# Tuning a nanobody against a Dictyobacter HEPN protein

The target was a HEPN domain-containing protein from Dictyobacter: MSQTEDNDDIEKIYDQLMALNRETFAKGHFEASYHALVSAFYIASSLQADKLLSLIAQRAQEQLWWFDHYAEEHPFSSASATKHERENLYTNLAEQAQTQRRKAEWDRKYRKPSAPLEEQ

The starting nanobody, numbered sequentially rather than by an antibody scheme, was: QVQLQESGGGLVQAGGSLRLSCAASGITGDVIALAWYRQTPGKQRERIAIILLGNITRYVDSVKGRFTISRDDAKNTMYLQMNSLIPEDTAVYYCNLEMFRGGILLSFWGRGTQVTVSS

Backbone model:
């Protein structure tokens, strides 16, 4: 009961962070945008919400594509990461989100139909 | 569906000016770039001006200083102010809009408007 209300509240915060990520990105506030997306990732991860995690990975890939296509000189581009021998922030986030999505999907798919017995 | 309509083309004397407009309707995603292209017969379309996120504008060298791209978000309209026109600017001019919708990159084009610069 209380957990369902808490999940509804935290999902609204996830939605707000995803909207903030979009708005700040459109305005060119790229660091704030990235951190909003990371915050949304942690919420989706704590919820074990494979659909929300899929949206994180998608958004990270879209925003990386924009740097790689229009702003290769920016520190957030793939080219900049390669030049400085480091992992790209958006690539890393997308990979983490995909990993957490697969874990959540596996847990949902293969939960045993017989509920845990009291001997547990 | 996104629809783009160019206007403002025509015949102009060398040294003259034109202002092209591109009215957009049906935008349903995250617009990530707005651009003007031009094409002469037998050649590939060339992107000549672009507005990026953060209102960053870029131009090819051949139009830099003469052309200005701008937008009016209240009217969903993009403009190209073309000054000091030369015969080499004669082309069909196209507006282009790129956006993400549902993780898919979509690109939309207008039908084009003819600009003819006479010497």
């Amino acid at each position: 009961m209380s957990q369902t209300e808490d999940n509804d509240d935290i999902e609204k915060i996830y939605d707000q962070l995803m909207a903030l990520n979009r708005e700040t990105f459109a305005k060119g506030h790229f660091e704030a945008s990235y951190h909003a997306l990371v915050s949304a990732f942690y919420i989706a991860s704590s919820l074990q919400a494979d659909k929300l995690l899929s949206l994180i990975a998608q958004r990270a890939q879209e925003q990386l594509w924009w740097f790689d296509h229009y702003a290769e000189e920016h520190p957030f581009s793939s080219a900049s990461a390669t030049k400085h021998e480091r992992e790209n922030l958006y690539t890393n986030l997308a990979e983490q989100a995909q990993t957490q999505r697969r874990k959540a999907e596996w847990d949902r798919k293969y939960r045993k139909p017989s509920a845990p017995l009291e001997e547990q | 569906q996104v629809q783009l309509q160019e206007s403002g083309g025509g015949l102009v004397q060398a040294g003259g000016s034109l202002r092209l407009s591109c009215a957009a309707s049906g935008i349903t995603g995250d617009v990530i770039a707005l651009a003007w292209y031009r094409q002469t017969p037998g050649k590939q379309r060339e992107r000549i001006a672009i507005i990026l996120l953060g209102n960053i504008t870029r131009y090819v060298d051949s139009v830099k200083g003469r052309f200005t791209i701008s937008r009016d978000d209240a009217k969903n309209t993009m403009y190209l102010q073309m000054n000091s026109l030369i015969p080499e600017d004669t082309a069909v001019y196209y507006c282009n809009l790129e956006m993400f919708r549902g993780g898919i990159l979509l690109s939309f084009w207008g039908r084009g408007t003819q600009v003819t610069v006479s010497s």

All structures and outcomes described here were computed predictions, not experimental measurements.

## Variant 1

The first substitution was leucine 52 to phenylalanine, in the binder's CDR2 loop, where the leucine rested against target Tyr70. Against the target, this variant was predicted to perform worse than the starting design, which remained the template, the best design so far. It could not be placed reliably on the target. Both side chains are hydrophobic, so the ring's size or rigidity was the likelier problem.

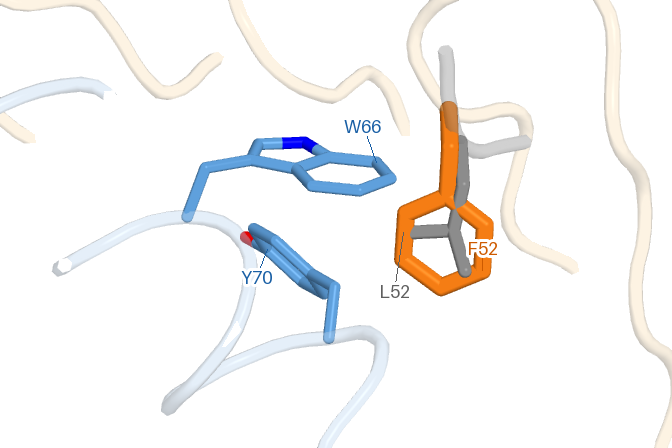
Leucine 52 (gray) to phenylalanine (orange), with target Trp66 and Tyr70 (blue). Throughout, dashed lines are the polar contacts of just the one model drawn; the text counts only contacts that most of the models share.

## Variant 2

This variant combined isoleucine 32 to asparagine in CDR1, leucine 53 to lysine in CDR2, and glutamate 98 to aspartate and phenylalanine 100 to leucine in CDR3. On the target, Ile32 had touched Trp65 and Trp66; Leu53, Phe25, Ala26 and Trp66; and Phe100, Glu62 and Trp65. Glu98 had hydrogen-bonded to target Tyr70.

The substitutions left the nanobody a far weaker predicted binder, without a dependable pose. Reduced hydrophobic cover for the target's tryptophans may have contributed, but no single change could be blamed.

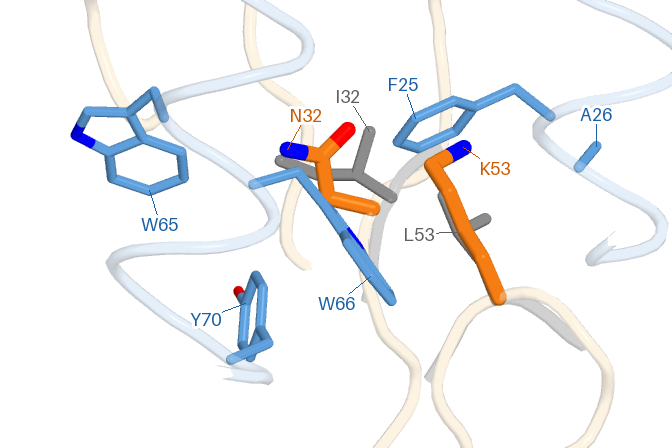
Leucine 53 to lysine and isoleucine 32 to asparagine, with target Phe25, Ala26, Trp65, Trp66 and Tyr70.

## Variant 3

Leucine 53 to tyrosine changed only the CDR2 residue lying against target Phe25, Ala26 and Trp66. For this variant, the predicted strength of binding grew, and it became the template. Tyr53 met the same target residues, so the contacts alone did not explain the gain.

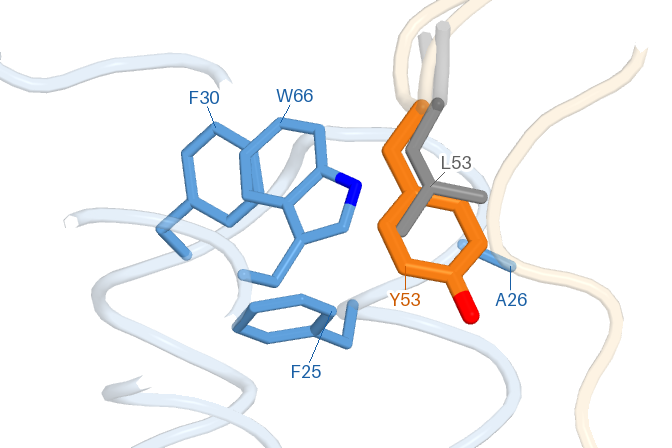
Leucine 53 to tyrosine, with target Phe25, Ala26, Phe30 and Trp66.

## Variant 4

Tyrosine 53 to asparagine put a small polar amide where the ring had touched target Phe25, Ala26 and Trp66. The prediction read as a probable gain in affinity, and Asn53 was carried forward. The neighbors again stayed the same, leaving the cause unclear, although the position evidently did not require a large or aromatic side chain.

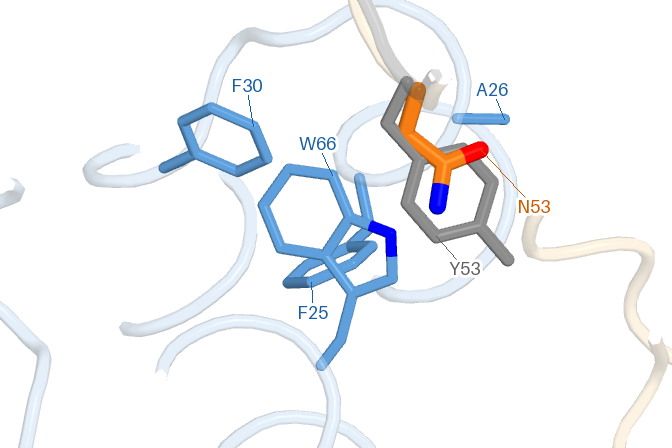
Tyrosine 53 to asparagine, with target Phe25, Ala26, Phe30 and Trp66.

## Variant 5

Aspartate 30 to glycine removed a CDR1 side chain that lay against target Arg22, formed salt bridges with it and target Arg59, and sat near the like-charged target Glu62. As a result, predicted affinity was neither gained nor lost, and the template kept Asp30. Gly30 only grazed target Arg22. Exposed salt bridges often contribute little because water competes for the charges, and relief from repulsion may have offset their loss.

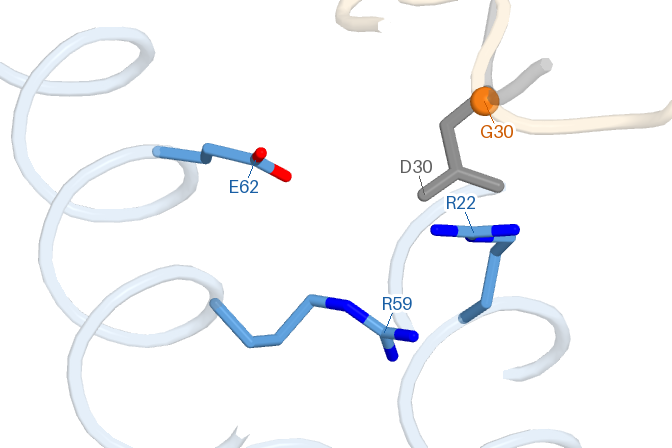
Aspartate 30 to glycine, with target Arg22, Arg59 and Glu62.

## Variant 6

Asparagine 53 to tyrosine and arginine 58 to proline in CDR2 came with glutamate 98 to glutamine and phenylalanine 100 to methionine in CDR3. Arg58 had hydrogen-bonded to the backbone of target Tyr70, a residue Glu98 also bonded to. Asn53 had adjoined target Phe25, Ala26 and Trp66, and Phe100 target Glu62 and Trp65.

This variant was predicted to perform far worse than the template, and its placement was uncertain. Besides undoing the gain at position 53, it plausibly weakened the hold on target Tyr70, since proline cannot donate a hydrogen bond.

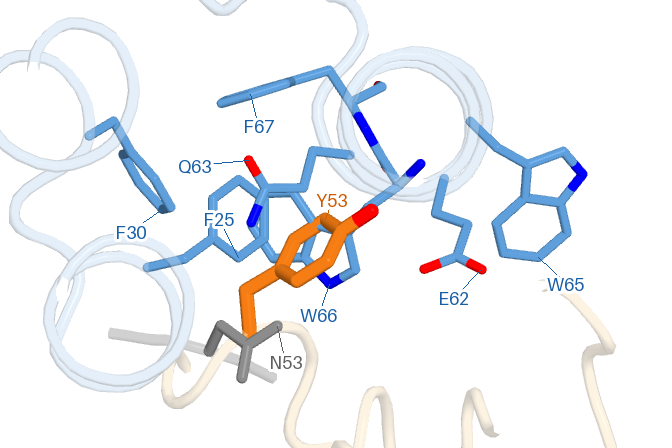
Asparagine 53 to tyrosine, overlaid on the template's pose, with target residues including Phe25, Phe30 and Trp66.

## Variant 7

The substitutions were isoleucine 50 to methionine, asparagine 53 to leucine and arginine 58 to tyrosine in CDR2, plus leucine 105 to valine in CDR3. Ile50 and Arg58 had engaged target Tyr70, Asn53 the patch around target Phe25, and Leu105 target Trp65.

Together they left a far weaker predicted binder with no trustworthy pose. Leucine had already been less favored at position 53, but its share of this loss could not be separated from the rest.

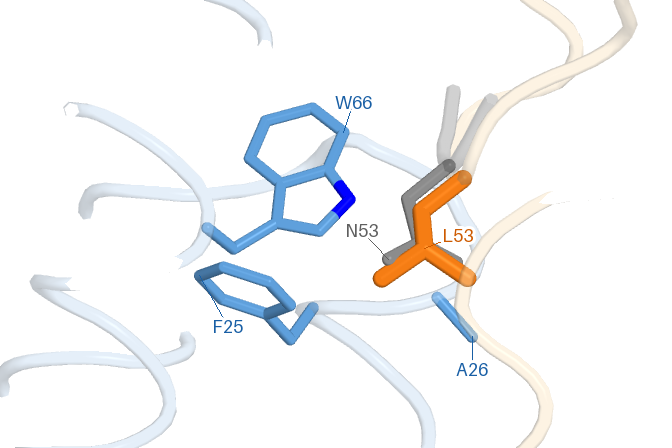
Asparagine 53 to leucine, with target Phe25, Ala26 and Trp66.

## Variant 8

Threonine 28 to isoleucine, aspartate 30 to glycine and valine 31 to isoleucine in CDR1 accompanied asparagine 53 to proline in CDR2. Thr28 and Val31 had made no consistent target contact, Asp30 had paired with target Arg22 and Arg59, and Asn53 had touched target Phe25, Ala26 and Trp66.

For this variant, computed binding strength grew, and all four substitutions entered the template. Pro53 kept the old contacts and added target Phe30, while binder Leu52 now reached target Trp66. Ile28 and Ile31 found no lasting partners, and Gly30 only brushed target Arg22. Proline may have stiffened CDR2 in a shape suited to the aromatic patch, though no variant isolated its effect.

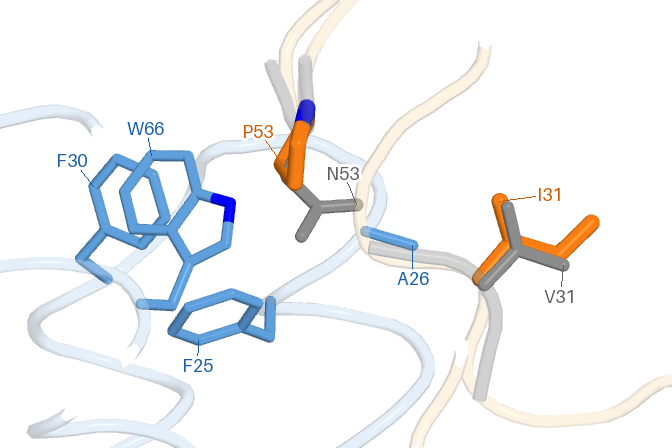
Asparagine 53 to proline and valine 31 to isoleucine, with target Phe25, Ala26, Phe30 and Trp66.

## Variant 9

Leucine 52 to phenylalanine was tried in the new template, where this CDR2 leucine touched both target Trp66 and Tyr70. The prediction read as a large loss in affinity, with no reliable placement. Together with variant 1, this suggested that the space beside those rings suited a branched aliphatic group better than another ring.

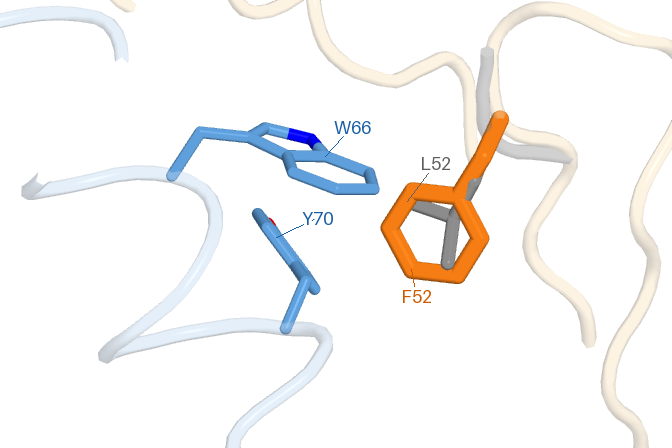
Leucine 52 to phenylalanine, overlaid on the template's pose, with target Trp66 and Tyr70.

## Variant 10

Glycine 54 to tryptophan altered the CDR2 residue whose backbone hydrogen-bonded to the backbone of target Ala26. As a result, much predicted affinity was lost, and no convincing complex emerged. Glycine permits close approach and unusual backbone angles, either of which tryptophan could have prevented.

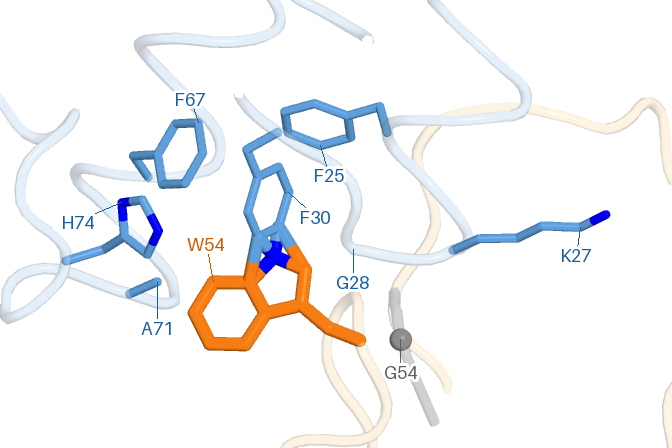
Glycine 54 to tryptophan, with target residues including Phe25, Lys27, Gly28 and Phe30.

## Variant 11

Glycine 29 to tyrosine added a ring at a CDR1 position that only skimmed target Arg22. Against the target, this variant was predicted to perform on par with the template, and it was not adopted. Tyr29 did settle against that arginine. As in variant 5, contact with this part of the target seemed to matter little.

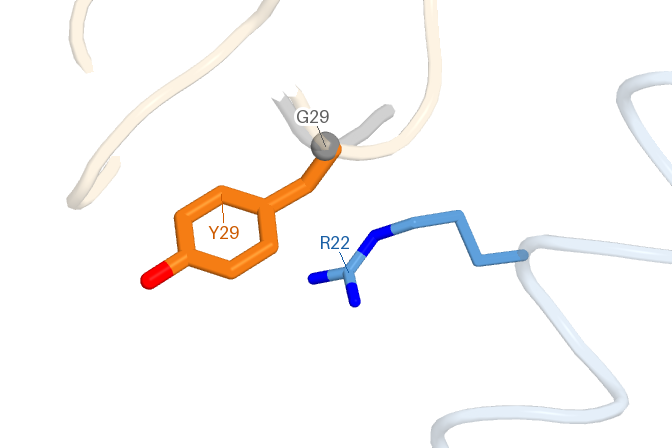
Glycine 29 to tyrosine, with target Arg22.

## Variant 12

Alanine 33 to leucine enlarged a CDR1 side chain that touched target Tyr70. It left the nanobody a weaker predicted binder. Leu33 still met the tyrosine, and binder Arg47 gained a hydrogen bond to it, but Ile50's packing and Glu98's hydrogen bond disappeared. The added bulk probably disturbed the way the binder surrounded that ring.

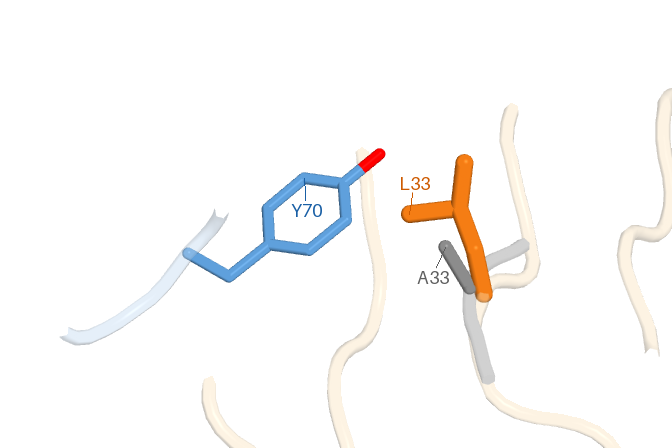
Alanine 33 to leucine, with target Tyr70.

## Variant 13

Phenylalanine 100 to proline replaced the CDR3 ring lying against target Glu62 and Trp65. For this variant, modelled binding strength shrank sharply. Pro100 touched the same residues, but the backbone of binder Gly103 lost its hydrogen bond to target Glu62. Proline likely reshaped the loop while offering less surface for packing.

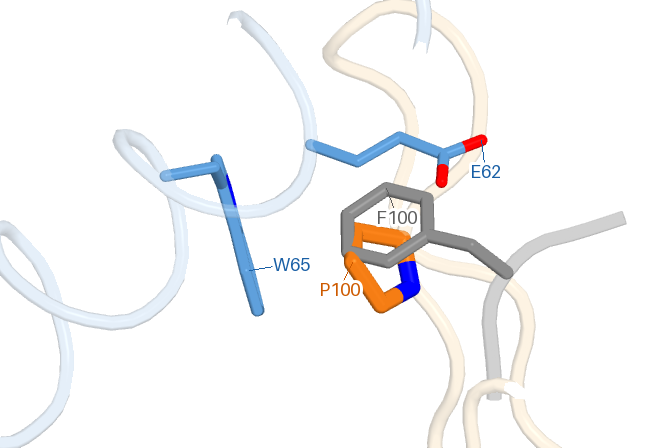
Phenylalanine 100 to proline, with target Glu62 and Trp65.

## Variant 14

Leucine 105 to phenylalanine changed another CDR3 residue resting on target Trp65. The prediction read as a probable loss in affinity. Phe105 still lay against the tryptophan, so the contacts offered no clear explanation; a flat ring may simply have fitted less well.

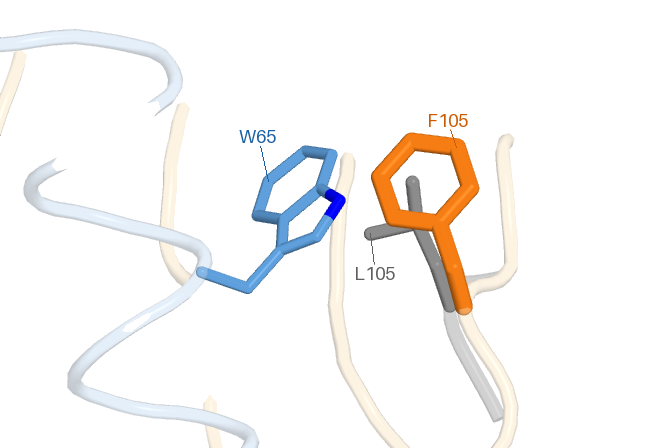
Leucine 105 to phenylalanine, with target Trp65.

## Variant 15

This variant spanned all three loops: alanine 33 to tryptophan, arginine 58 to valine, glutamate 98 to leucine and leucine 105 to methionine. The first three residues had engaged target Tyr70, and the last target Trp65. As a result of these substitutions, predicted affinity fell steeply.

The binder was modelled in a different pose, with Trp33 against target Ser39 and Tyr42, Val58 against target Leu20, Leu98 against target Ile13, and Met105 against target Tyr42 and Ile43. Hydrogen bonds formed to target Ser39 and Ser46. The move probably reflected loss of the fit around target Tyr70, which the new contacts did not repay.

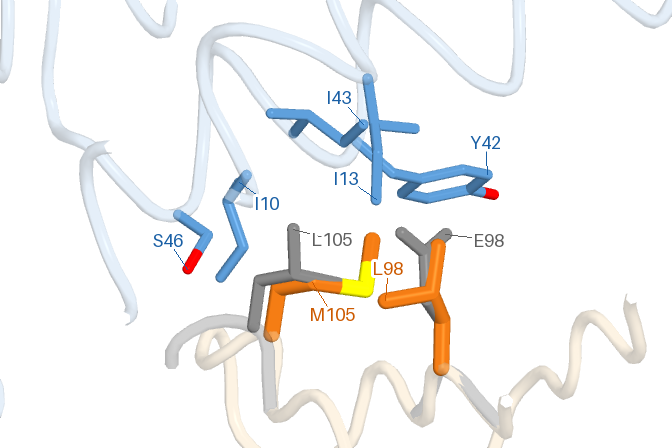
Leucine 105 to methionine and glutamate 98 to leucine, with the template overlaid on the variant, beside target Ile10, Ile13, Tyr42, Ile43 and Ser46.

## Variant 16

Glycine 30 to glutamate, isoleucine 50 to leucine, glycine 54 to aspartate and glycine 103 to histidine also involved every CDR. Gly30 had grazed target Arg22, Ile50 had touched target Tyr70, and the backbones of Gly54 and Gly103 had bonded to target Ala26 and Glu62, respectively.

This variant was predicted to perform far worse than the template and could not be positioned with confidence. Side chains at positions 54 and 103 may have obstructed the backbone bonds, though the individual effects were unresolved.

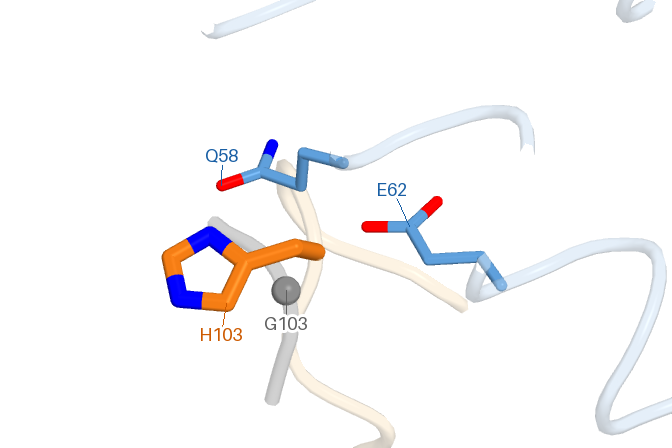
Glycine 103 to histidine, overlaid on the template's pose, with target Gln58 and Glu62.

## Variant 17

Glycine 29 to lysine and leucine 52 to histidine joined two CDR3 substitutions, phenylalanine 100 to lysine and glycine 103 to alanine. On the target, Gly29 had skimmed Arg22, Leu52 had touched Trp66 and Tyr70, Phe100 had touched Glu62 and Trp65, and Gly103 had bonded to Glu62.

The combination left a far weaker predicted binder with no settled pose. One possible cause was the exchange of hydrophobic side chains for polar or charged ones, which are costly to bury.

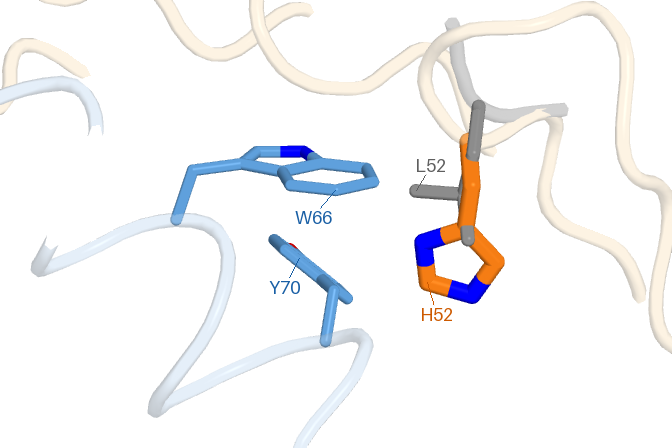
Leucine 52 to histidine, overlaid on the template's pose, with target Trp66 and Tyr70.

## Variant 18

Alanine 33 to phenylalanine placed a ring where the CDR1 methyl group had met target Tyr70. For this variant, predicted binding strength shrank greatly. Phe33 kept that contact, but Glu98 lost its hydrogen bond to the tyrosine, and target Trp66 lost both Leu52's packing and its bond to Ile32's backbone. As with leucine here, crowding was the likely cause.

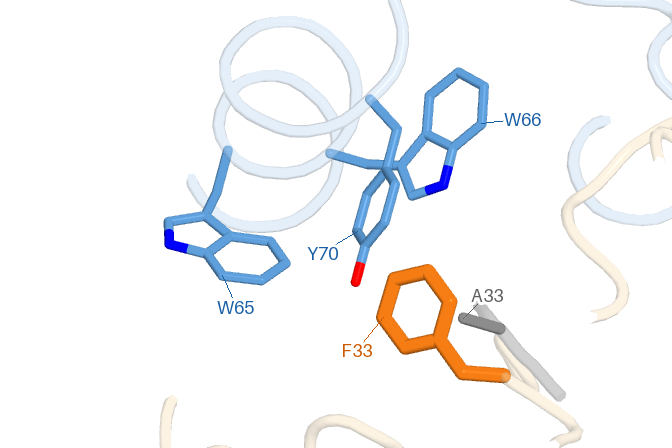
Alanine 33 to phenylalanine, with target Trp65, Trp66 and Tyr70.

## Variant 19

Leucine 52 to phenylalanine and proline 53 to valine in CDR2 came with glycine 103 to tyrosine and leucine 105 to alanine in CDR3. The first pair had covered target Phe25, Ala26, Phe30, Trp66 and Tyr70, and the second had engaged target Glu62 and Trp65.

As a result, a great deal of predicted affinity was lost, and the pose was undetermined. Phe52 alone had caused a large predicted loss, so this variant revealed little about the other substitutions.

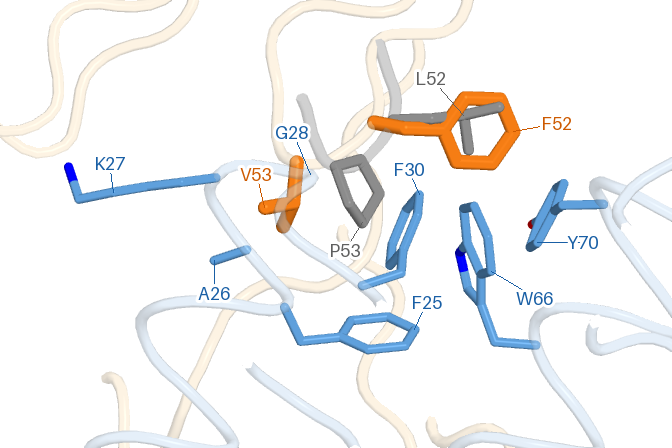
Proline 53 to valine and leucine 52 to phenylalanine, overlaid on the template's pose, with target residues including Phe25, Phe30, Trp66 and Tyr70.

## The final design and what the predictions favored

The best design was variant 8, predicted to bind far better than the starting nanobody through a confidently modelled interface. It carried Ile28, Gly30, Ile31 and Pro53, giving this sequence: QVQLQESGGGLVQAGGSLRLSCAASGIIGGIIALAWYRQTPGKQRERIAIILPGNITRYVDSVKGRFTISRDDAKNTMYLQMNSLIPEDTAVYYCNLEMFRGGILLSFWGRGTQVTVSS

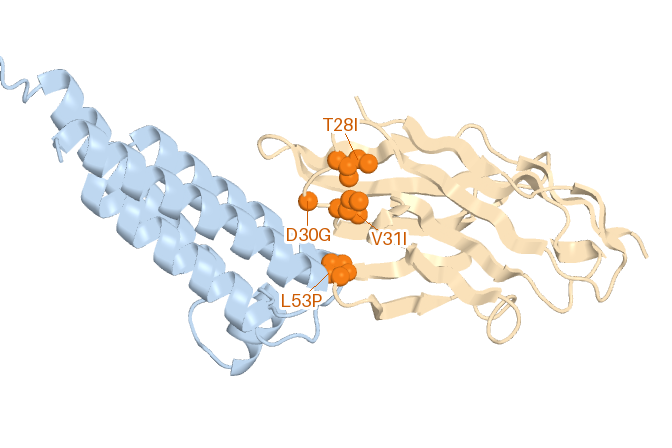
The final complex, with the target pale blue, the binder pale orange, and side chains that differ from the start as orange spheres.

The predictions favored a binder fitted closely around target Trp65, Trp66 and Tyr70. The tyrosine was best served by a small Ala33, aliphatic Ile50 and Leu52, and hydrogen bonds from Arg58 and Glu98. The tryptophans were covered by hydrophobic Ile32, Leu52, Phe100 and Leu105, while Gly54 and Gly103 supplied backbone bonds to target Ala26 and Glu62. Binder positions 32, 50, 58, 98 and 103 changed only in combinations, so their individual needs were less certain.

Binder position 53 offered room for improvement: tyrosine surpassed leucine, asparagine surpassed tyrosine, and the best combination held a compact proline there. Contacts from positions 29 and 30 to target Arg22 made little difference. The predictions disfavored bulk at binder positions 33 and 54, phenylalanine in place of leucine at 52 or 105, proline at 100, and replacing several central contact residues at once.